Student: Which surface of the target, bacterial bile acid 7-alpha dehydratase, does this nanobody cover?

The target sequence is: MAFDLEAAEQIRQQKAKYCRYVDTKQFDAWEGIFKPDAKITFYNLDNSVMAEFNSIAELSAMSRRLFANAQTIHQTHNSEIEFKSATEATAIWSMEDWHIYAAKDGNPSKTMHGYGFYHEKWERINNDWRLARLELRRNILTYT

The starting nanobody is: EVQLVESGGGLVQAGGSLRLSCVASGIFFGSNPVAWYRQPPGNERDWVATILSGFTFYADSVKGRFTVSRDNAKNTLYLQMNSLEPEDTATYYCWDGKQIIWGQGTLVTVSS

Folding the sequences together gives this model.
């Protein structure tokens, strides 16, 4: 199957929007990047599950609460995109993120800084690429 | 030296409840990300629940039945398990996300 350069660029733009929307708390727009039934899994350094969500609605409900008093920045790079068909692709991204959580309910302020990889499945629906599966596997993760 | 010690497991009938405890020594849990996992006999370790920045997250299989909490005064993590099902049978482990260590676990057996 030939590599679709235009589709690859669309996926890259969607992932860039993913990062910007969540980091600027544009949660409605962020949800639109995903299929409604997307499965999302975040892993610990030892590959055990940190958290898992079976829909973007579940992830977004948690993220809205978690990030309400937090500052975050997610950056992705070094995309490796593979097309399984005209409507299905996988993507691997190198990524870095910083999360600064304000003090809350007796919990002090803390910072989370990670480096790792997103492993993703993307599906094209009505000429739009939507995120269907997202795994985040960090190789380096620091809390301060 | 950091040590996590789980307790509170046992044999319980389906529909019953148990409360697990995990006491930390050598560290203070504080606001560290903390979690419970379980390993059913002959299977891989599965995620159960996490506390991160004061928020709780649950695996779908336990949502609505299990409650994770932390008591910093006692340096203890808790898992309240209600409406237990035979599929909840496992060794339960606590986890401190900063230390990357496991305890010996506490066995929960749910009979039908």

Tutor: It covers an exposed strand, the target's Ser48 to Phe53, with the turn before it and a neighbouring helix bearing Met62, Arg65 and Leu66. It also reaches the loop around Asn107 and the chain's end at Tyr143. Numbering runs sequentially along each chain, without an antibody scheme. Every structure and outcome here is a computer prediction, with nothing measured.

Student: What does Trp95Thr do in the binder's CDR3?

Tutor: It is inferior to the starting design by the score. Trp95 rests against the target's Asn44 and Asp46, while the mutant has no reliable pose. Threonine is probably too short to replace that broad ring.

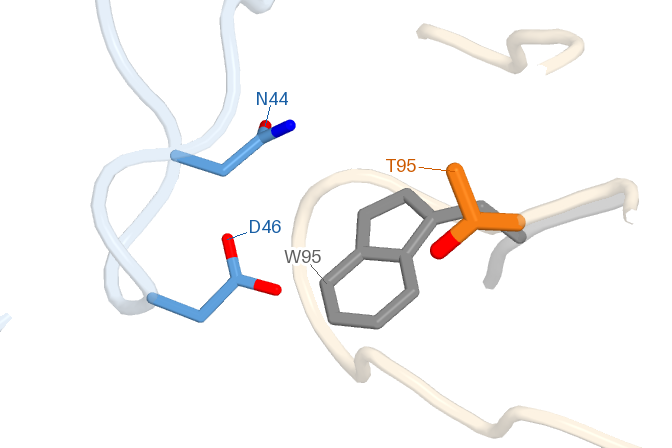
Trp95Thr beside the target's Asn44 and Asp46, with the old side chain gray, the new one orange and target residues blue. Here and below, any dashes link polar atoms that lie close in one sampled model; the discussion ignores those that don't recur across predictions.

Student: And Leu52Asn, in CDR2?

Tutor: The score ranks it inferior. Leu52 only grazes the target's Leu66, yet with asparagine the binder cannot be placed confidently. A polar amide may be unwelcome beside that hydrophobic side chain.

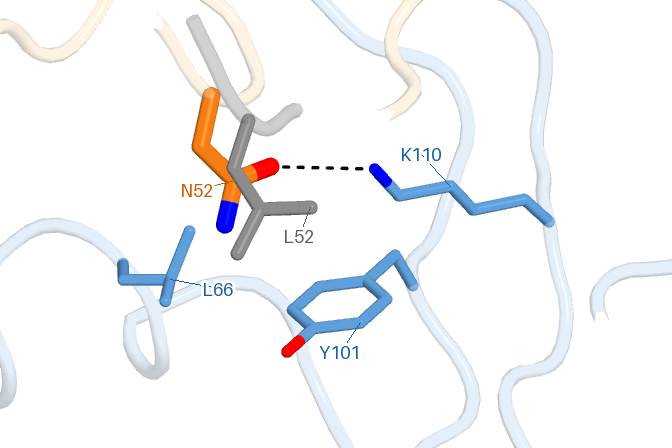
Leu52Asn near the target's Leu66, Tyr101 and Lys110.

Student: What about Phe57Tyr, in the same loop?

Tutor: This mutant is inferior too. Phe57 lies against the target's Ala51 and Met62, a nonpolar patch where an added hydroxyl may find neither room nor a partner. The mutant's pose is uncertain, so that remains an inference.

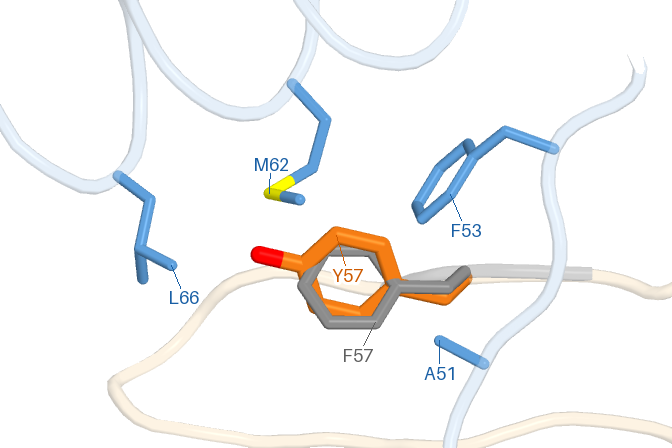
Phe57Tyr among the target's Ala51, Phe53, Met62 and Leu66.

Student: How does Ser53Lys/Phe57Met fare?

Tutor: The pair comes out inferior, with no dependable pose. Ser53 lightly touches the target's Leu66, Tyr101 and Lys110, so a lysine there could meet a like charge. But the ring against Ala51 and Met62 is replaced at the same time, and we cannot assign the blame.

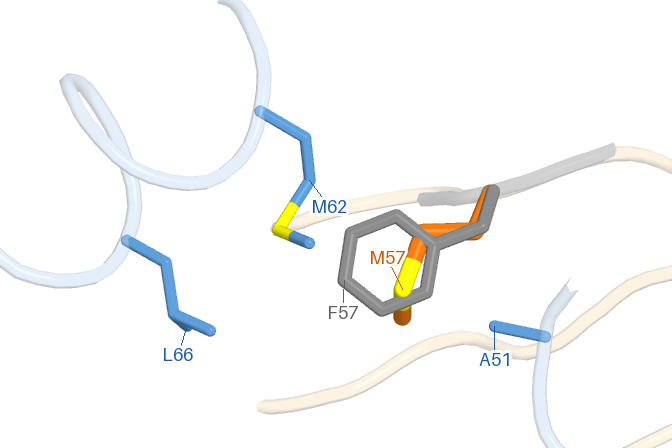
The Phe57Met substitution near the target's Ala51, Met62 and Leu66.

Student: What happens with Phe55Asp in CDR2?

Tutor: By the score, it is inferior. Phe55 leans on the target's Arg65 and Leu66. Aspartate could in principle pair with the arginine, but no convincing pose emerges. Nonpolar cover for Leu66 may matter more than an opposite charge.

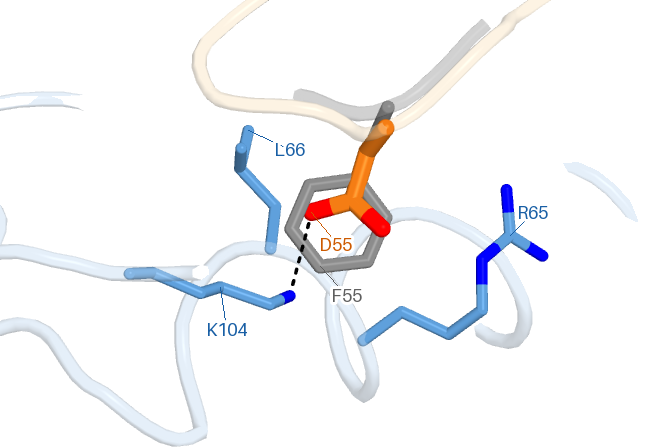
Phe55Asp by the target's Arg65, Leu66 and Lys104.

Student: And Gly97Lys, in CDR3?

Tutor: That gives an inferior mutant whose placement is uncertain. Gly97 just brushes the target's Tyr143, and a long, charged side chain may not fit where there was only a hydrogen.

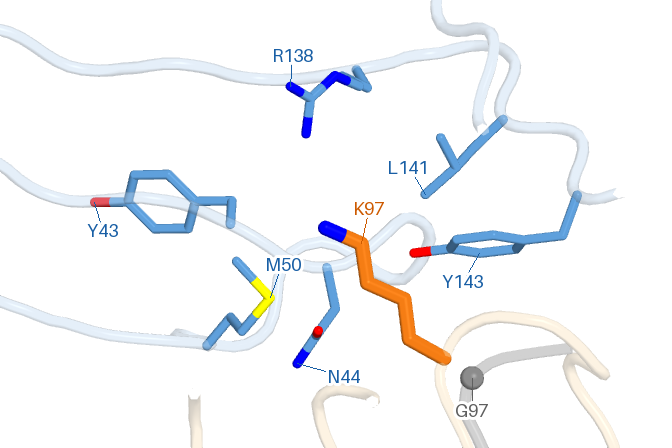
Gly97Lys with the target's Asn44, Met50, Arg138 and Tyr143 nearby.

Student: What does Gly54Ser do in CDR2?

Tutor: It also scores as inferior. Gly54 has no consistent contact with the target and the mutant has no trustworthy pose, so contacts don't explain this. Glycine may allow a backbone turn that serine makes less easily.

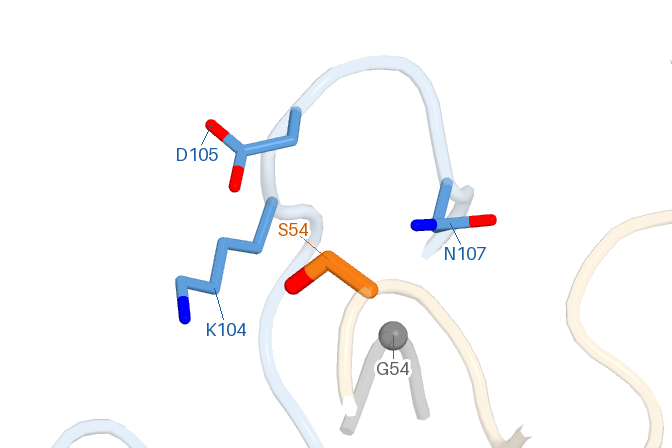
Gly54Ser near the target's Lys104, Asp105 and Asn107.

Student: And Ser53Gly next to it?

Tutor: Inferior, again without a reliable pose, so the starting design remains the incumbent. Serine's contacts with the target's Leu66, Tyr101 and Lys110 are light, but removing its side chain may give them up and loosen the loop.

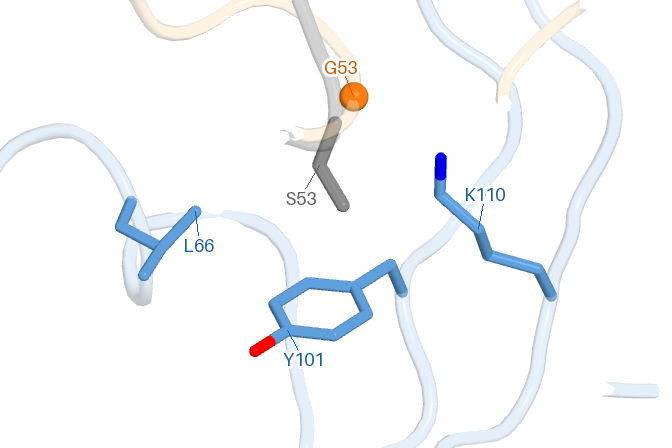
Ser53Gly beside the target's Leu66, Tyr101 and Lys110.

Student: How does Phe55Val compare?

Tutor: It is far superior by the score and becomes the incumbent. Valine keeps the contacts with the target's Arg65 and Leu66, and the binder's Leu52 now sits firmly against Leu66. A smaller side chain plausibly lets CDR2 settle closer to the helix. Given the aspartate result, it seems to need to be nonpolar as well.

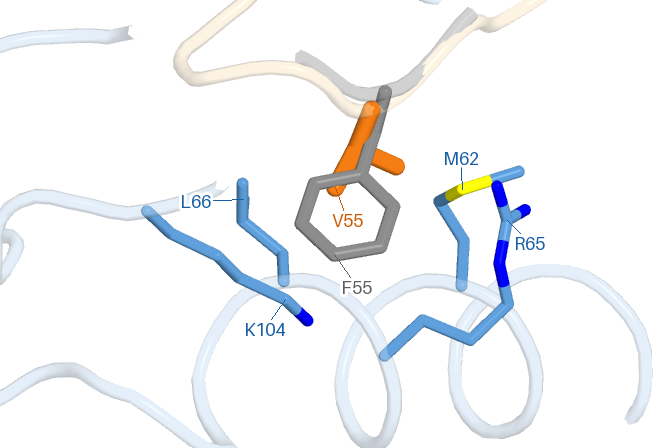
Phe55Val with the target's Met62, Arg65, Leu66 and Lys104.

Student: With Val55 in place, what does Ile100Val do in CDR3?

Tutor: The mutant is inferior to the incumbent. Ile100 presses against the target's Leu45 and Asp46, whereas valine, one carbon smaller, hardly reaches Leu45. The binder's Trp95 also loses a hydrogen bond to Asp46, so that carbon may help hold CDR3 against the turn.

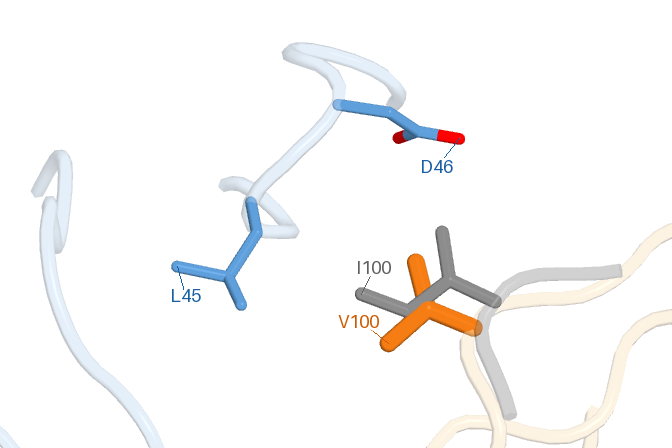
Ile100Val next to the target's Leu45 and Asp46.

Student: What about Phe57Met without the lysine at 53?

Tutor: The score finds it superior, and it is carried forward with Val55. Phenylalanine contacts the target's Ala51 and Met62, while methionine contacts Phe53 and Met62. Its flexible chain probably follows this hydrophobic pocket better than a rigid ring. The earlier pair also lacked Val55, so we still cannot single out the lysine.

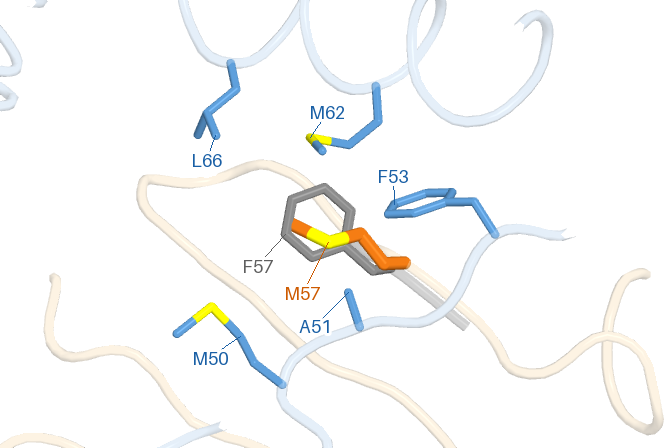
Phe57Met among the target's Ala51, Phe53, Met62 and Leu66.

Student: What does Asn32Gly do in CDR1?

Tutor: It is inferior by a wide margin. Asn32 grazes the target's Lys110, while the glycine grazes Met50 and the whole binder sits differently. So light a contact hardly explains the drop, though a change in loop shape might.

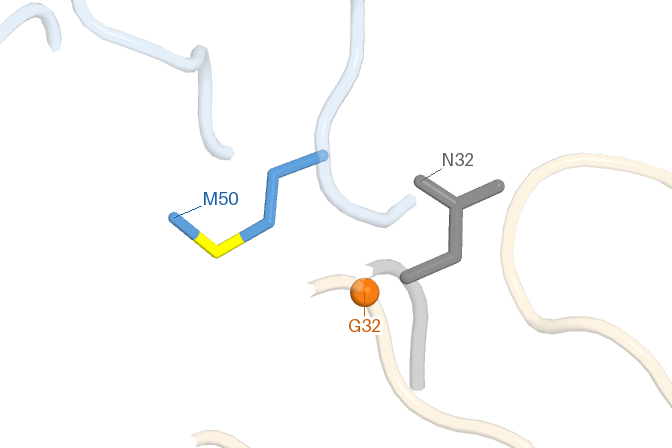
Asn32Gly near the target's Met50.

Student: And Gly30Asp/Ser31Arg, in that loop?

Tutor: Together they rank as inferior. Gly30 has no steady contact, and Asp30 gains a hydrogen bond from its backbone to the target's Lys110. Ser31 rests on the target's Pro108, but Arg31 only skims Lys110. Elsewhere, the binder's Trp95 and Trp102 lose hydrogen bonds to Asp46, and Ile100 comes off Leu45. Those losses probably outweigh the new bond.

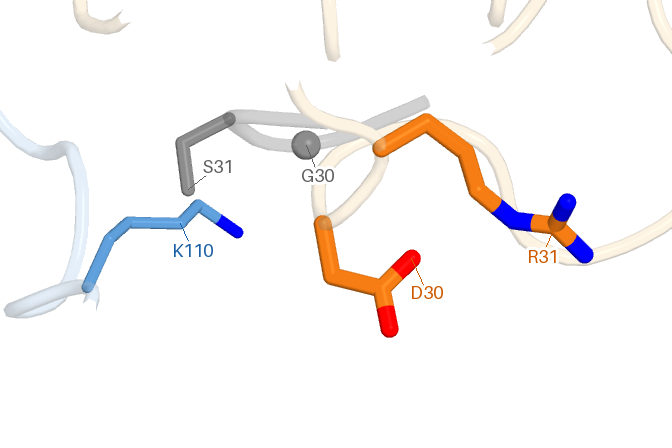
Gly30Asp/Ser31Arg beside the target's Lys110.

Student: How does Gly30Asp do alone?

Tutor: It too is inferior by the score. The aspartate meets the target's Asn107, and the binder's Pro33 gains contact with Met50. However, the binder's Tyr37 loses its hydrogen bond to Ser48, Trp47 its packing against Met50, and Ile100 its hold on Leu45. Both Asp30 mutants give up distant contacts, suggesting that this substitution pulls the binder slightly out of its seat.

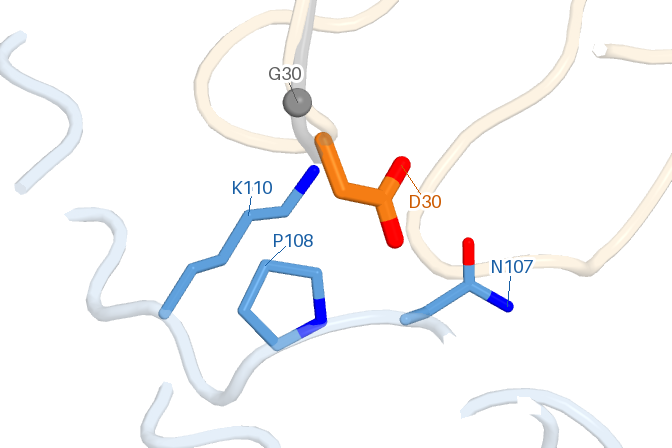
Gly30Asp with the target's Asn107, Pro108 and Lys110.

Student: What about Ser31Arg/Asn32Gly?

Tutor: This pair is superior, and joins Val55 and Met57 in the incumbent. Position 31 trades contact with the target's Pro108 for a hydrogen bond to the backbone of Ser109. Position 32 moves from brushing Lys110 to brushing Tyr143. Perhaps glycine frees the loop to position the arginine, which then anchors it. Gly32 alone is far inferior and Arg31 is not tested alone, so the credit belongs to the combination.

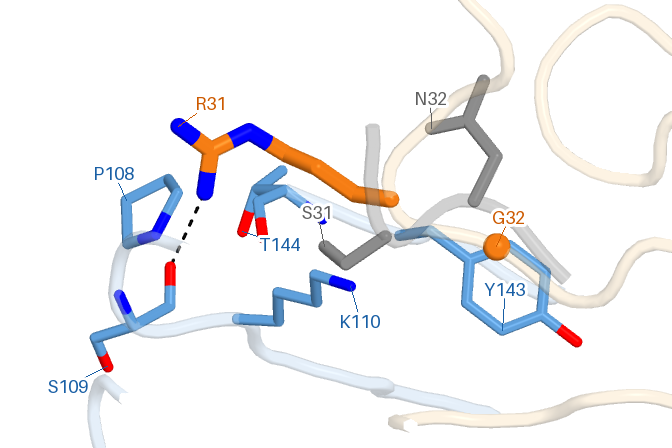
Ser31Arg/Asn32Gly near the target's Pro108, Ser109, Lys110 and Tyr143.

Student: What does Pro33Thr do in CDR1?

Tutor: The score puts it down as greatly inferior. Pro33 lies against the target's Tyr143. Threonine instead hydrogen-bonds to the backbone of Met50, through both its own backbone and its side chain, and the binder adopts another pose. Proline's rigid ring probably holds an arrangement that those new bonds cannot make up for.

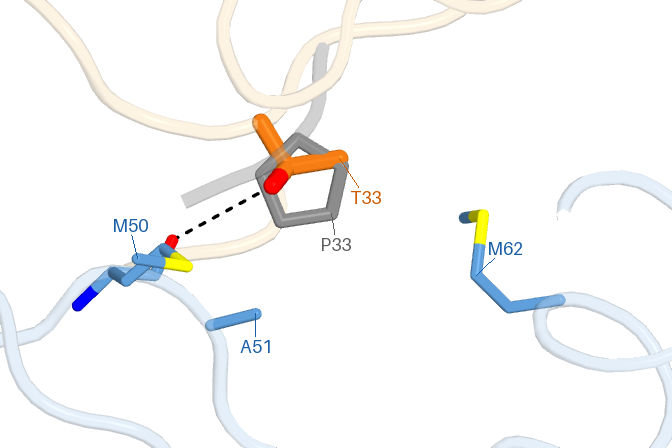
Pro33Thr by the target's Met50, Ala51 and Met62.

Student: And Met57Phe, restoring the original residue?

Tutor: That mutant is far inferior. In the incumbent, Met57 touches the target's Ala51, Phe53 and Met62. Phenylalanine contacts Met62 and Leu66, keeping to the helix and leaving the strand. This supports the idea that a flexible hydrophobic chain bridges the two best.

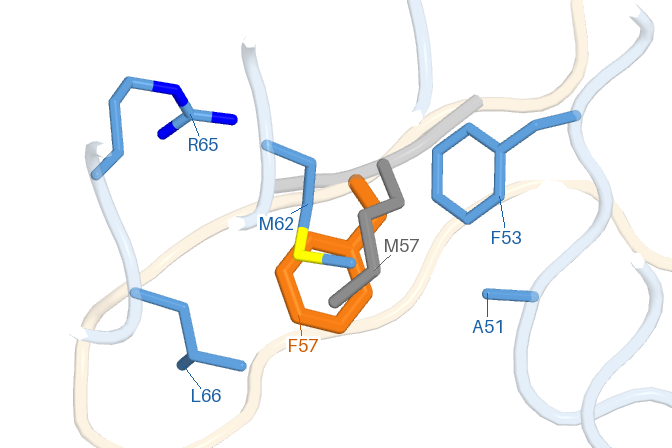
Met57Phe among the target's Ala51, Phe53, Met62 and Leu66.

Student: How does Pro33Thr/Leu52Ile fare?

Tutor: By the score it is much inferior. Thr33 again exchanges the target's Tyr143 for hydrogen bonds to the Met50 backbone, and the pose changes. Ile52 contacts Met62 as well as the Leu66 that leucine covers. Since Pro33Thr alone brings a large drop, it is the likely cause, and isoleucine's own effect is unresolved.

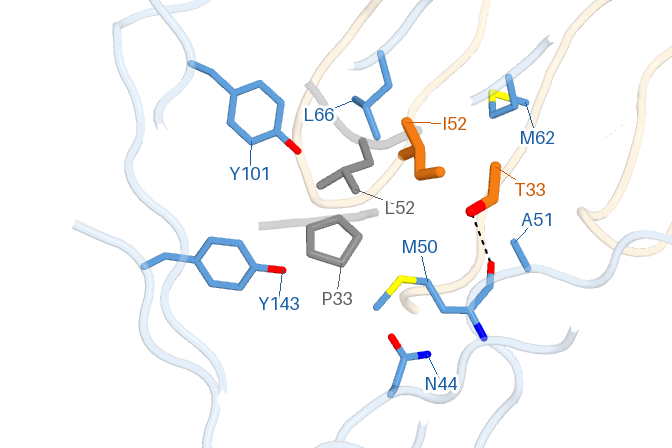
Pro33Thr/Leu52Ile with the target's Met50, Met62, Leu66 and Tyr143.

Student: Which design comes out best overall?

Tutor: The one carrying Ser31Arg/Asn32Gly/Phe55Val/Phe57Met. It is far superior to the start by the score, and its interface is predicted with confidence, though real binding is unknown.

Its sequence is: EVQLVESGGGLVQAGGSLRLSCVASGIFFGRGPVAWYRQPPGNERDWVATILSGVTMYADSVKGRFTVSRDNAKNTLYLQMNSLEPEDTATYYCWDGKQIIWGQGTLVTVSS

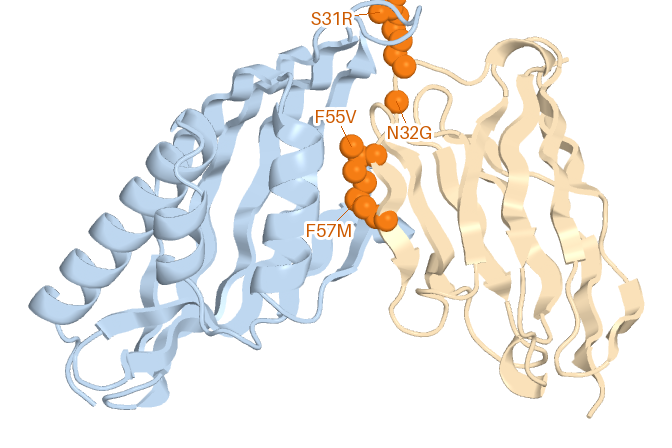
The final complex, with the target pale blue, the binder pale orange and the side chains that differ from the start as orange spheres.

Student: So what does this target want from a binder?

Tutor: The predictions favor a binder that lies along the exposed strand and fills the hydrophobic patch beside it. The binder's Tyr37, Trp47 and Thr50 hydrogen-bond to the backbone of the target's Val49 and Met50, with both rings lying against the strand, though no mutant tests them. The patch formed by the target's Ala51, Phe53, Met62 and Leu66 suits flexible methionine at binder position 57, compact valine at 55 and leucine at 52. The target's Asn44 to Asp46 suits the bulk of Trp95 and Ile100. In CDR1, the predictions favor Pro33 against the target's Tyr143, and Arg31 reaching the Ser109 backbone in partnership with Gly32.

They disfavor the polar substitutions tried at binder positions 52 and 55, aromatic rings at 57, smaller side chains at 95 and 100, and Gly32 on its own. Ser53 and the glycines at 30, 54 and 97 fare better than the replacements tried. Above all, avoid gaining a local hydrogen bond at the cost of the pose or of packing elsewhere.